# Mutations at the interface of a nanobody with holo-[acyl-carrier-protein] synthase

The site on holo-[acyl-carrier-protein] synthase from Bacillota posed a mixed chemical problem. Its helices set charged side chains beside hydrophobic ones, while a loop rich in small residues exposed polar backbone. A binder had to cover nonpolar surface without leaving buried polar groups unpaired.

Target sequence: MRIACGADIVENKRISDAVSRSDRFLEKNFTPGEIKYCRSKKTLMNQSLAARFAAKEAVSKALGTGFCATVQPIHIEVINDEKGKPHILLNEQLKARFPDIMDISVSLSHCKEYSVAYAVITFKEEQDGSHILSYG

Starting nanobody (VHH): QVQLAETGGGLVQPGGARTLSCAASESIENIVSQGWYRQAPGKPRELVAEIPNNGRKIYGDSLKGRFTISRDNAANTVNLQMNNLAPEDTALYYCNAPIRRDPEWMLYWGQGTQVTVSS

Predicted structure:
């Protein structure tokens, strides 16, 4: 078993500014379900969006790619269960790219000005050279 | 303003090898990953390889270990070594770099360099 992690911090105001400039920011970076969930938070909408954006970036870092052409914020969905706990869903293409993922765990936190996320991904051990893995 | 410049394209015989190089105008600190993508006529753009600054390399599924990506931090270039080239590798090869533009990430693309593998 191999473990990787990623973390990110986002200034809430930068998210609110981006939302105010263009509706395209939301649709580019968030799924319809994420937008619906964050809008249900009313005055806390932008804080909820910022926490989600931080989570997406944290996951991309834990994958080892960061954001890139094939790993974009909209490909990484944050969903909340009935108790409000966040979970990560990757789109089908990302799941196919990283078939060795065992589990993804995220934790989100925020204050008035900032949102932070960290992600931990556990991977299966590579049996042979079926995937080219290179660190550093 | 980031500029990406690809070099190394051209005509290659089947079974041949070629190295593509990508130079970036911005320092490596603002570029957290770089990659090579390719597009053949009438097909979608596909991943060839990516190399993050602090993580594992990623290769496209169809390359079967024939391609190797590497970084030269002193030259601020990312190189793609391509071996055992076949006609199916004929494509326009693009260098790509995601750059932080808080809160967003912006994807910058080079103009591309053509690799043509003759039959």

All structures and binding changes were computational predictions, and none was confirmed by measurement. Numbering is sequential along each chain rather than by an antibody scheme. Each design mutated the best binder so far, called the baseline, and only improvements were carried forward.

## Leu107Met

Binder Leu107, in CDR3, rested against target Ala69. The Leu107Met variant was predicted to bind about as well as the baseline. Methionine also reached target Cys68 and Gln72, apparently without net benefit.

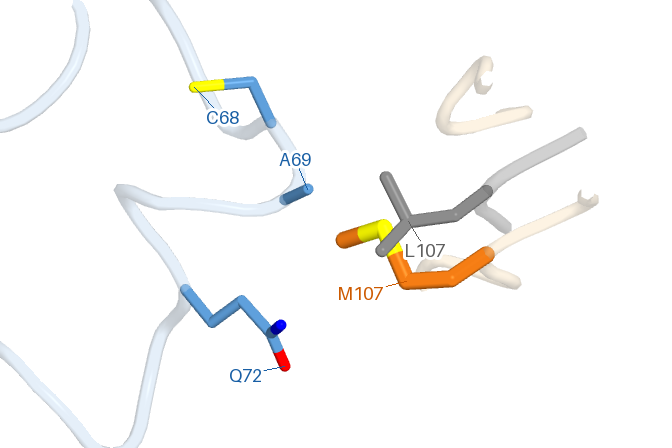
Leu107Met, with the old side chain gray, the new one orange, and target Cys68, Ala69 and Gln72 blue. Throughout, dashed lines are the polar contacts of just the one model drawn; a bond that most other predictions lack is treated as absent in the text.

## Lys57Arg

In CDR2, binder Lys57 lay against target Ser134, their backbones hydrogen-bonded. The binder carrying Lys57Arg matched the baseline in predicted binding. Arginine held no lasting contact, suggesting that the Ser134 interaction contributed little.

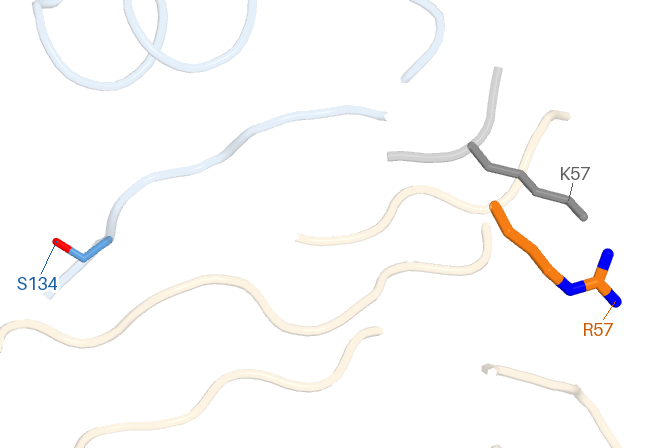
Lys57Arg beside target Ser134.

## Pro52Tyr and Arg56Asp

In CDR2, binder Pro52 grazed target Gly64 and Thr65, while binder Arg56 touched target Tyr135 near the like-charged Arg2. Computed binding for Pro52Tyr with Arg56Asp showed a loss relative to the baseline. No reliable pose emerged, and neither mutation could be blamed separately.

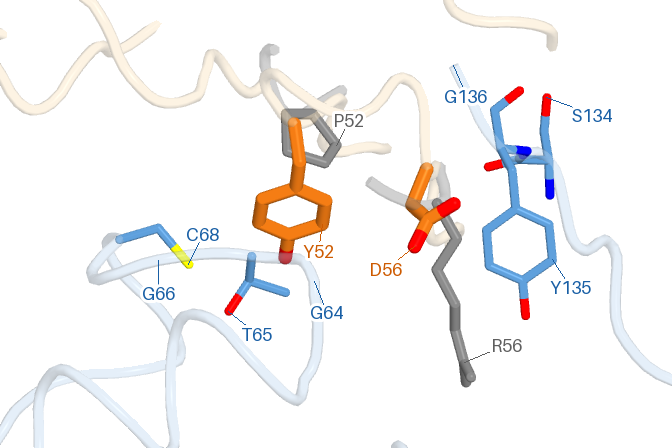
Arg56Asp and Pro52Tyr laid onto the earlier pose, near target Gly64, Thr65 and Tyr135.

## Tyr59Phe and Glu104Tyr

Binder Tyr59 (CDR2) touched target Ile132 and hydrogen-bonded through its backbone to target Arg97. Binder Glu104 (CDR3) met target Phe25 and formed a salt bridge with Lys28. With Tyr59Phe and Glu104Tyr, predicted binding was essentially unchanged. Phe59 only brushed target Arg97, and Tyr104 kept the Phe25 contact without the bridge. Adjustments elsewhere, including a hydrogen bond from binder Tyr37 to target Thr70, may have compensated.

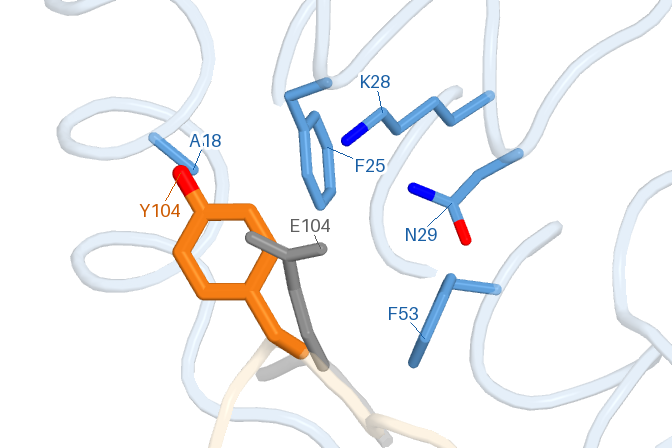
Glu104Tyr near target Phe25, Lys28 and Asn29.

## Ile58Phe

Binder Ile58, in CDR2, contacted target Thr65. Ile58Phe stood far above the baseline in predicted binding and was carried forward. Phenylalanine lay against target Arg97, and binder Glu104 gained a hydrogen bond to target Asn29. Aromatic rings pair favorably with arginine's flat, cationic group, which plausibly explained the gain.

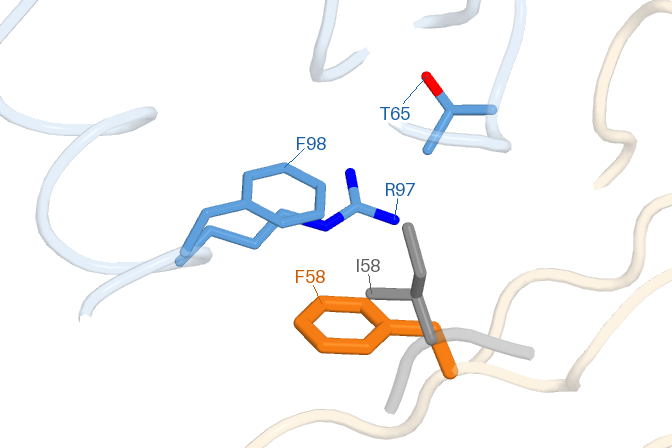
Ile58Phe with target Thr65, Arg97 and Phe98.

## Val32Gly

Binder Val32, in CDR1, skimmed target Thr65, Gly66 and Phe67. The Val32Gly variant was predicted to bind more avidly than the baseline and replaced it. Glycine made no persistent contact, so the mutation may have relieved an awkward approach to the target loop.

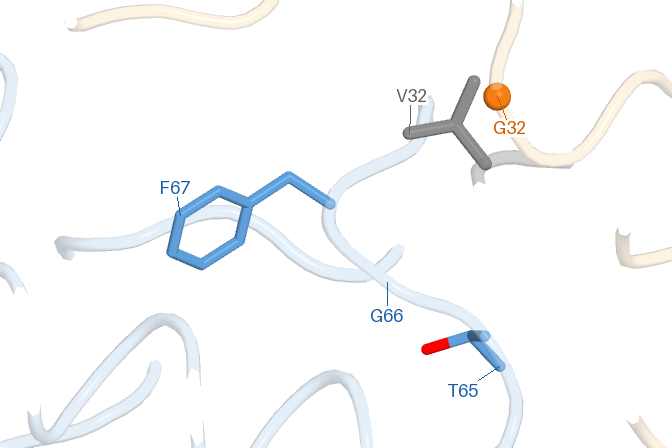
Val32Gly beside target Thr65, Gly66 and Phe67.

## Pro98Phe

Binder Pro98, in CDR3, sat against target Cys68. The binder carrying Pro98Phe fell far short of the baseline in modelled binding. The ring reached target Phe67, Cys68 and Gln72, but the pose shifted. Binder Glu50 traded its salt bridge with target Arg97 for contacts with Ala69, while binder Ser33 lost its hydrogen bond to target Thr65 and binder Tyr37 its packing against Thr70. In this background, accommodating the ring apparently cost more than it returned.

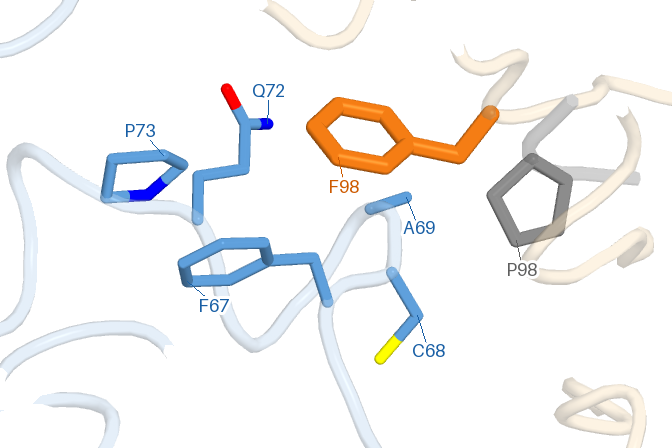
Pro98Phe with target Phe67, Cys68 and Gln72.

## Glu50Ile, Pro52Tyr, Asp102Phe and Pro103Asp

In the binder's CDR2, Glu50 touched target Cys68 and paired with Arg97, and Pro52 grazed target Gly64. In its CDR3, Asp102 paired with target Arg14, and Pro103 covered target Ile15, Ala18 and Phe25. Together, Glu50Ile, Pro52Tyr, Asp102Phe and Pro103Asp gave a large loss in computed binding. The pose was uncertain, but removing salt bridges and placing a carboxylate at a hydrophobic patch were plausible causes.

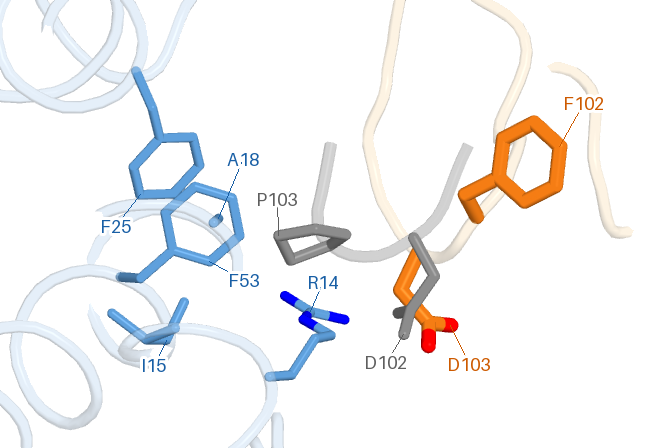
Pro103Asp and Asp102Phe near target Arg14, Ile15 and Phe25.

## Pro103Ile

Binder Pro103 occupied the patch formed by target Ile15, Ala18 and Phe25. Pro103Ile left predicted binding about the same. Isoleucine contacted target Arg14, Ile15 and Phe25, suggesting that either nonpolar side chain suited this surface.

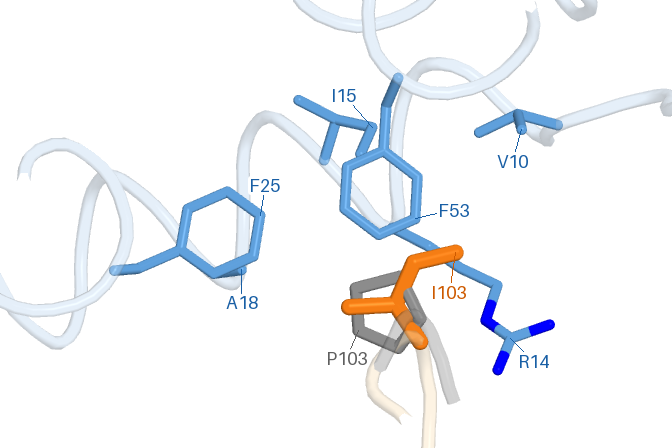
Pro103Ile among target Arg14, Ile15, Ala18 and Phe25.

## Trp105Ser

Binder Trp105, in CDR3, hydrogen-bonded to target Glu57 and leaned on Phe67. Trp105Ser ranked below the baseline in predicted binding. Serine found no stable partner and the pose moved, probably because a small hydroxyl could not replace the indole's reach and surface.

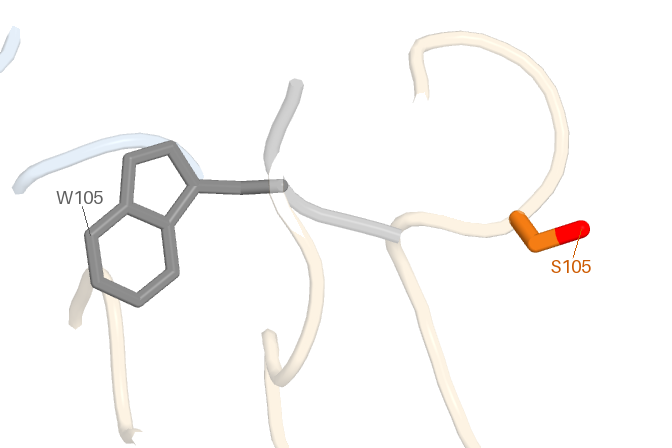
Trp105Ser, with the old binder laid onto the new pose and no target residue close enough to draw.

## Arg56Ile

Binder Arg56 lay near the positive charge of target Arg2. The Arg56Ile variant was expected to bind about as well as the baseline. Isoleucine removed that like-charge pairing and touched target Leu133 and Tyr135, without evident advantage.

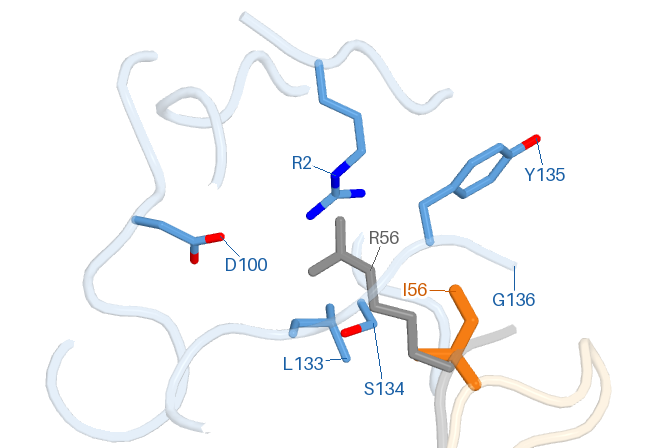
Arg56Ile near target Arg2, Leu133 and Tyr135.

## Asn30Asp

Binder Asn30, in CDR1, had no sustained target contact. The binder carrying Asn30Asp outperformed the baseline in predicted binding and was retained. Aspartate likewise had no partner, and binder Tyr37 lost its packing against target Thr70. The contacts did not explain the gain.

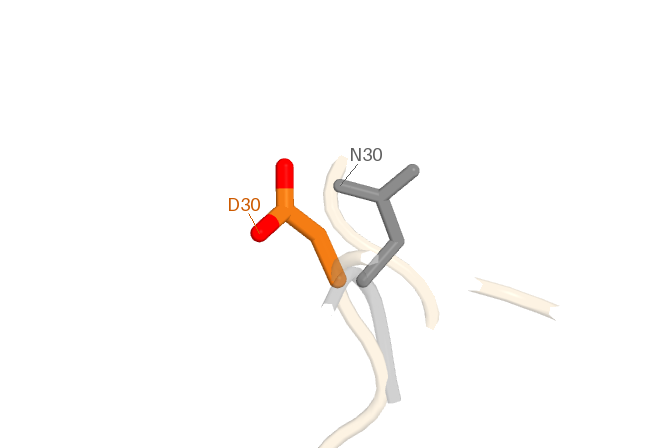
Asn30Asp, with no target residue close enough to draw.

## Gly32Ala

Binder Gly32 did not consistently touch the target. Computed binding for Gly32Ala showed a loss relative to the baseline. The methyl group brushed target Thr65 and Phe67, as valine had, consistent with crowding of the loop in this pose.

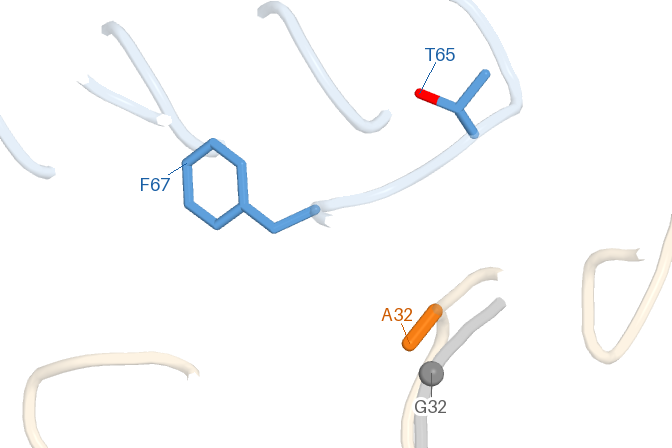
Gly32Ala beside target Thr65 and Phe67.

## Pro52Val, Lys57Leu, Pro98Phe and Pro103Ile

Binder Pro52 and Lys57 grazed target Gly64 and Ser134, respectively. Binder Pro98 met target Cys68, and binder Pro103 covered target Arg14, Ile15, Ala18 and Phe25. With Pro52Val, Lys57Leu, Pro98Phe and Pro103Ile, predicted binding improved, and all four were kept.

In a shifted pose, Val52 contacted target Thr65 and Cys68, Leu57 brushed target Ile132, and Ile103 reached target Ile15, Phe25 and Phe53. Binder Phe98 spanned target Phe67, Cys68, Ala69 and Gln72, while binder Ser33 and Glu50 hydrogen-bonded to the Ala69 backbone. Pro98Phe had been strongly unfavorable alone, so its effect probably depended on the surrounding sequence, although no single mutation could be credited.

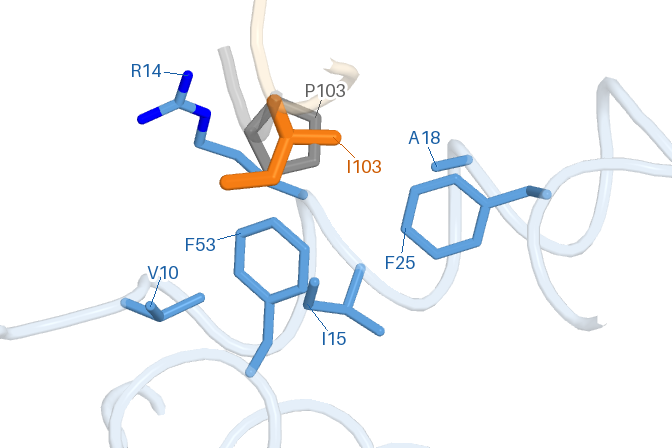
Pro103Ile with target Ile15, Phe25 and Phe53.

## Asn96Gly

Binder Asn96, in CDR3, made marginal contact with target Ala69. Asn96Gly stood level with the baseline in predicted binding. Glycine lost that contact and binder Trp105 gained a backbone hydrogen bond to target Lys28. The asparagine appeared dispensable.

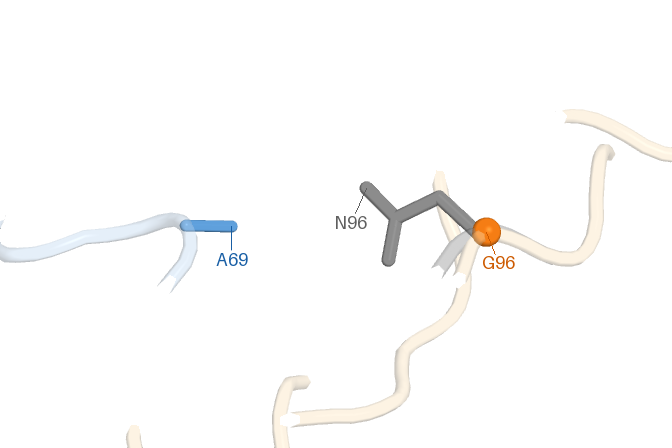
Asn96Gly beside target Ala69.

## Gly32Asp and Met106Asp

Binder Gly32 now skimmed target Phe67 and Cys68, and binder Met106 (CDR3) grazed target Lys28. The variant with Gly32Asp and Met106Asp was predicted to bind more avidly and became the baseline. Asp106 formed a salt bridge with target Lys28, and binder Arg100 gained one with target Glu57. Asp32 had no regular contact, perhaps avoiding the crowding inferred for valine and alanine. Charge pairing was a likely contributor, but the mutations were not tested separately.

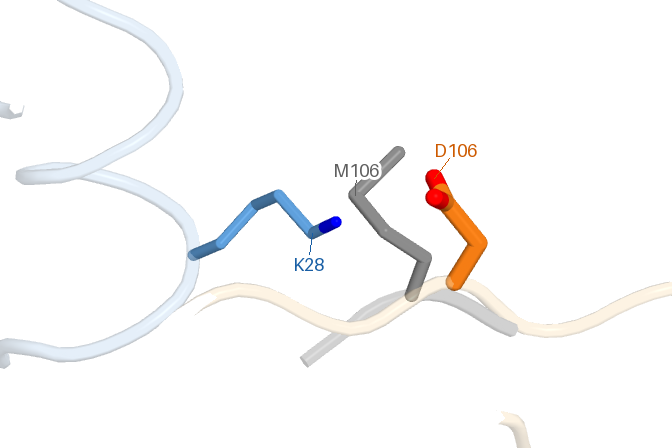
Met106Asp beside target Lys28.

## Glu50Met, Phe98Met, Ile103Ser and Trp105Ile

Binder Glu50 hydrogen-bonded to target Ala69 and Thr70, and binder Phe98 covered target Phe67 through Ala69. Binder Ile103 sat on the patch around target Phe25, while binder Trp105 engaged target Lys28, Asn29, Gln72 and Pro73. The binder carrying Glu50Met, Phe98Met, Ile103Ser and Trp105Ile greatly underperformed the baseline in modelled binding. It could not be placed reliably, possibly because hydrogen bonding and nonpolar bulk were reduced together.

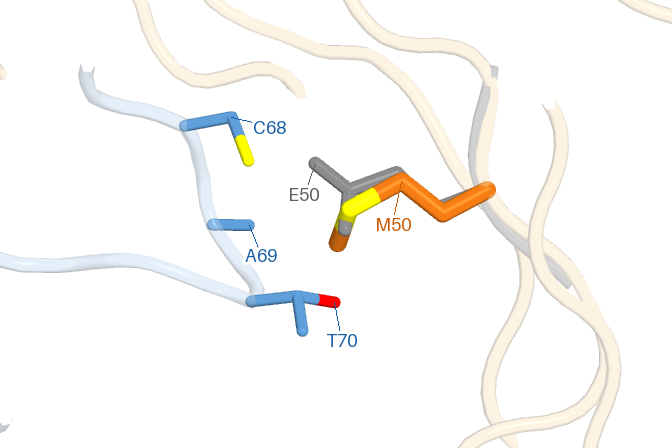
Glu50Met laid onto the earlier pose, with target Cys68, Ala69 and Thr70.

## Arg100Lys

Binder Arg100, in CDR3, paired with target Glu57 and rested on Phe67. Computed binding for Arg100Lys showed parity with the baseline. Lysine preserved both interactions, suggesting that either long, positive side chain sufficed.

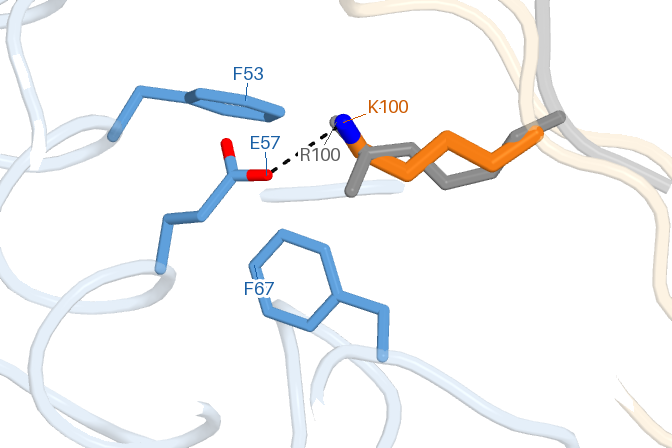
Arg100Lys with target Phe53, Glu57 and Phe67.

## The final design and what the predictions favored

The best design combined Asn30Asp, Val32Asp (by way of glycine), Pro52Val, Lys57Leu, Ile58Phe, Pro98Phe, Pro103Ile and Met106Asp. It was predicted to bind far better than the start, with a confidently modelled interface.

Final nanobody: QVQLAETGGGLVQPGGARTLSCAASESIEDIDSQGWYRQAPGKPRELVAEIVNNGRLFYGDSLKGRFTISRDNAANTVNLQMNNLAPEDTALYYCNAFIRRDIEWDLYWGQGTQVTVSS

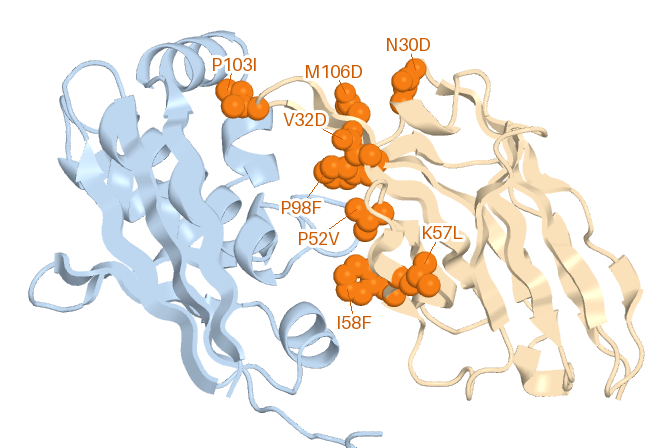
The final complex, with the target pale blue, the binder pale orange and side chains that differ from the start as orange spheres.

The predictions most clearly favored an aromatic ring at binder position 58, against target Arg97. Along the target loop from Phe67 to Thr70, the favored design combined hydrogen bonds from binder Ser33 and Glu50 with packing from binder Val52 and Phe98.

In CDR3, they favored nonpolar proline or isoleucine at 103, facing target Ile15 and Phe25, and tryptophan at 105. Complementary charges surrounded these residues: arginine or lysine at binder 100 for target Glu57, and acids at binder 102, 104 and 106 for target Arg14, Arg21 and Lys28, respectively.

The predictions disfavored valine or alanine at binder 32 in the poses tested, serine at 105, and phenylalanine introduced alone at 98. Combinations that put tyrosine at 52, or made 50 nonpolar and 103 polar, also fared poorly, although their individual costs remained unresolved.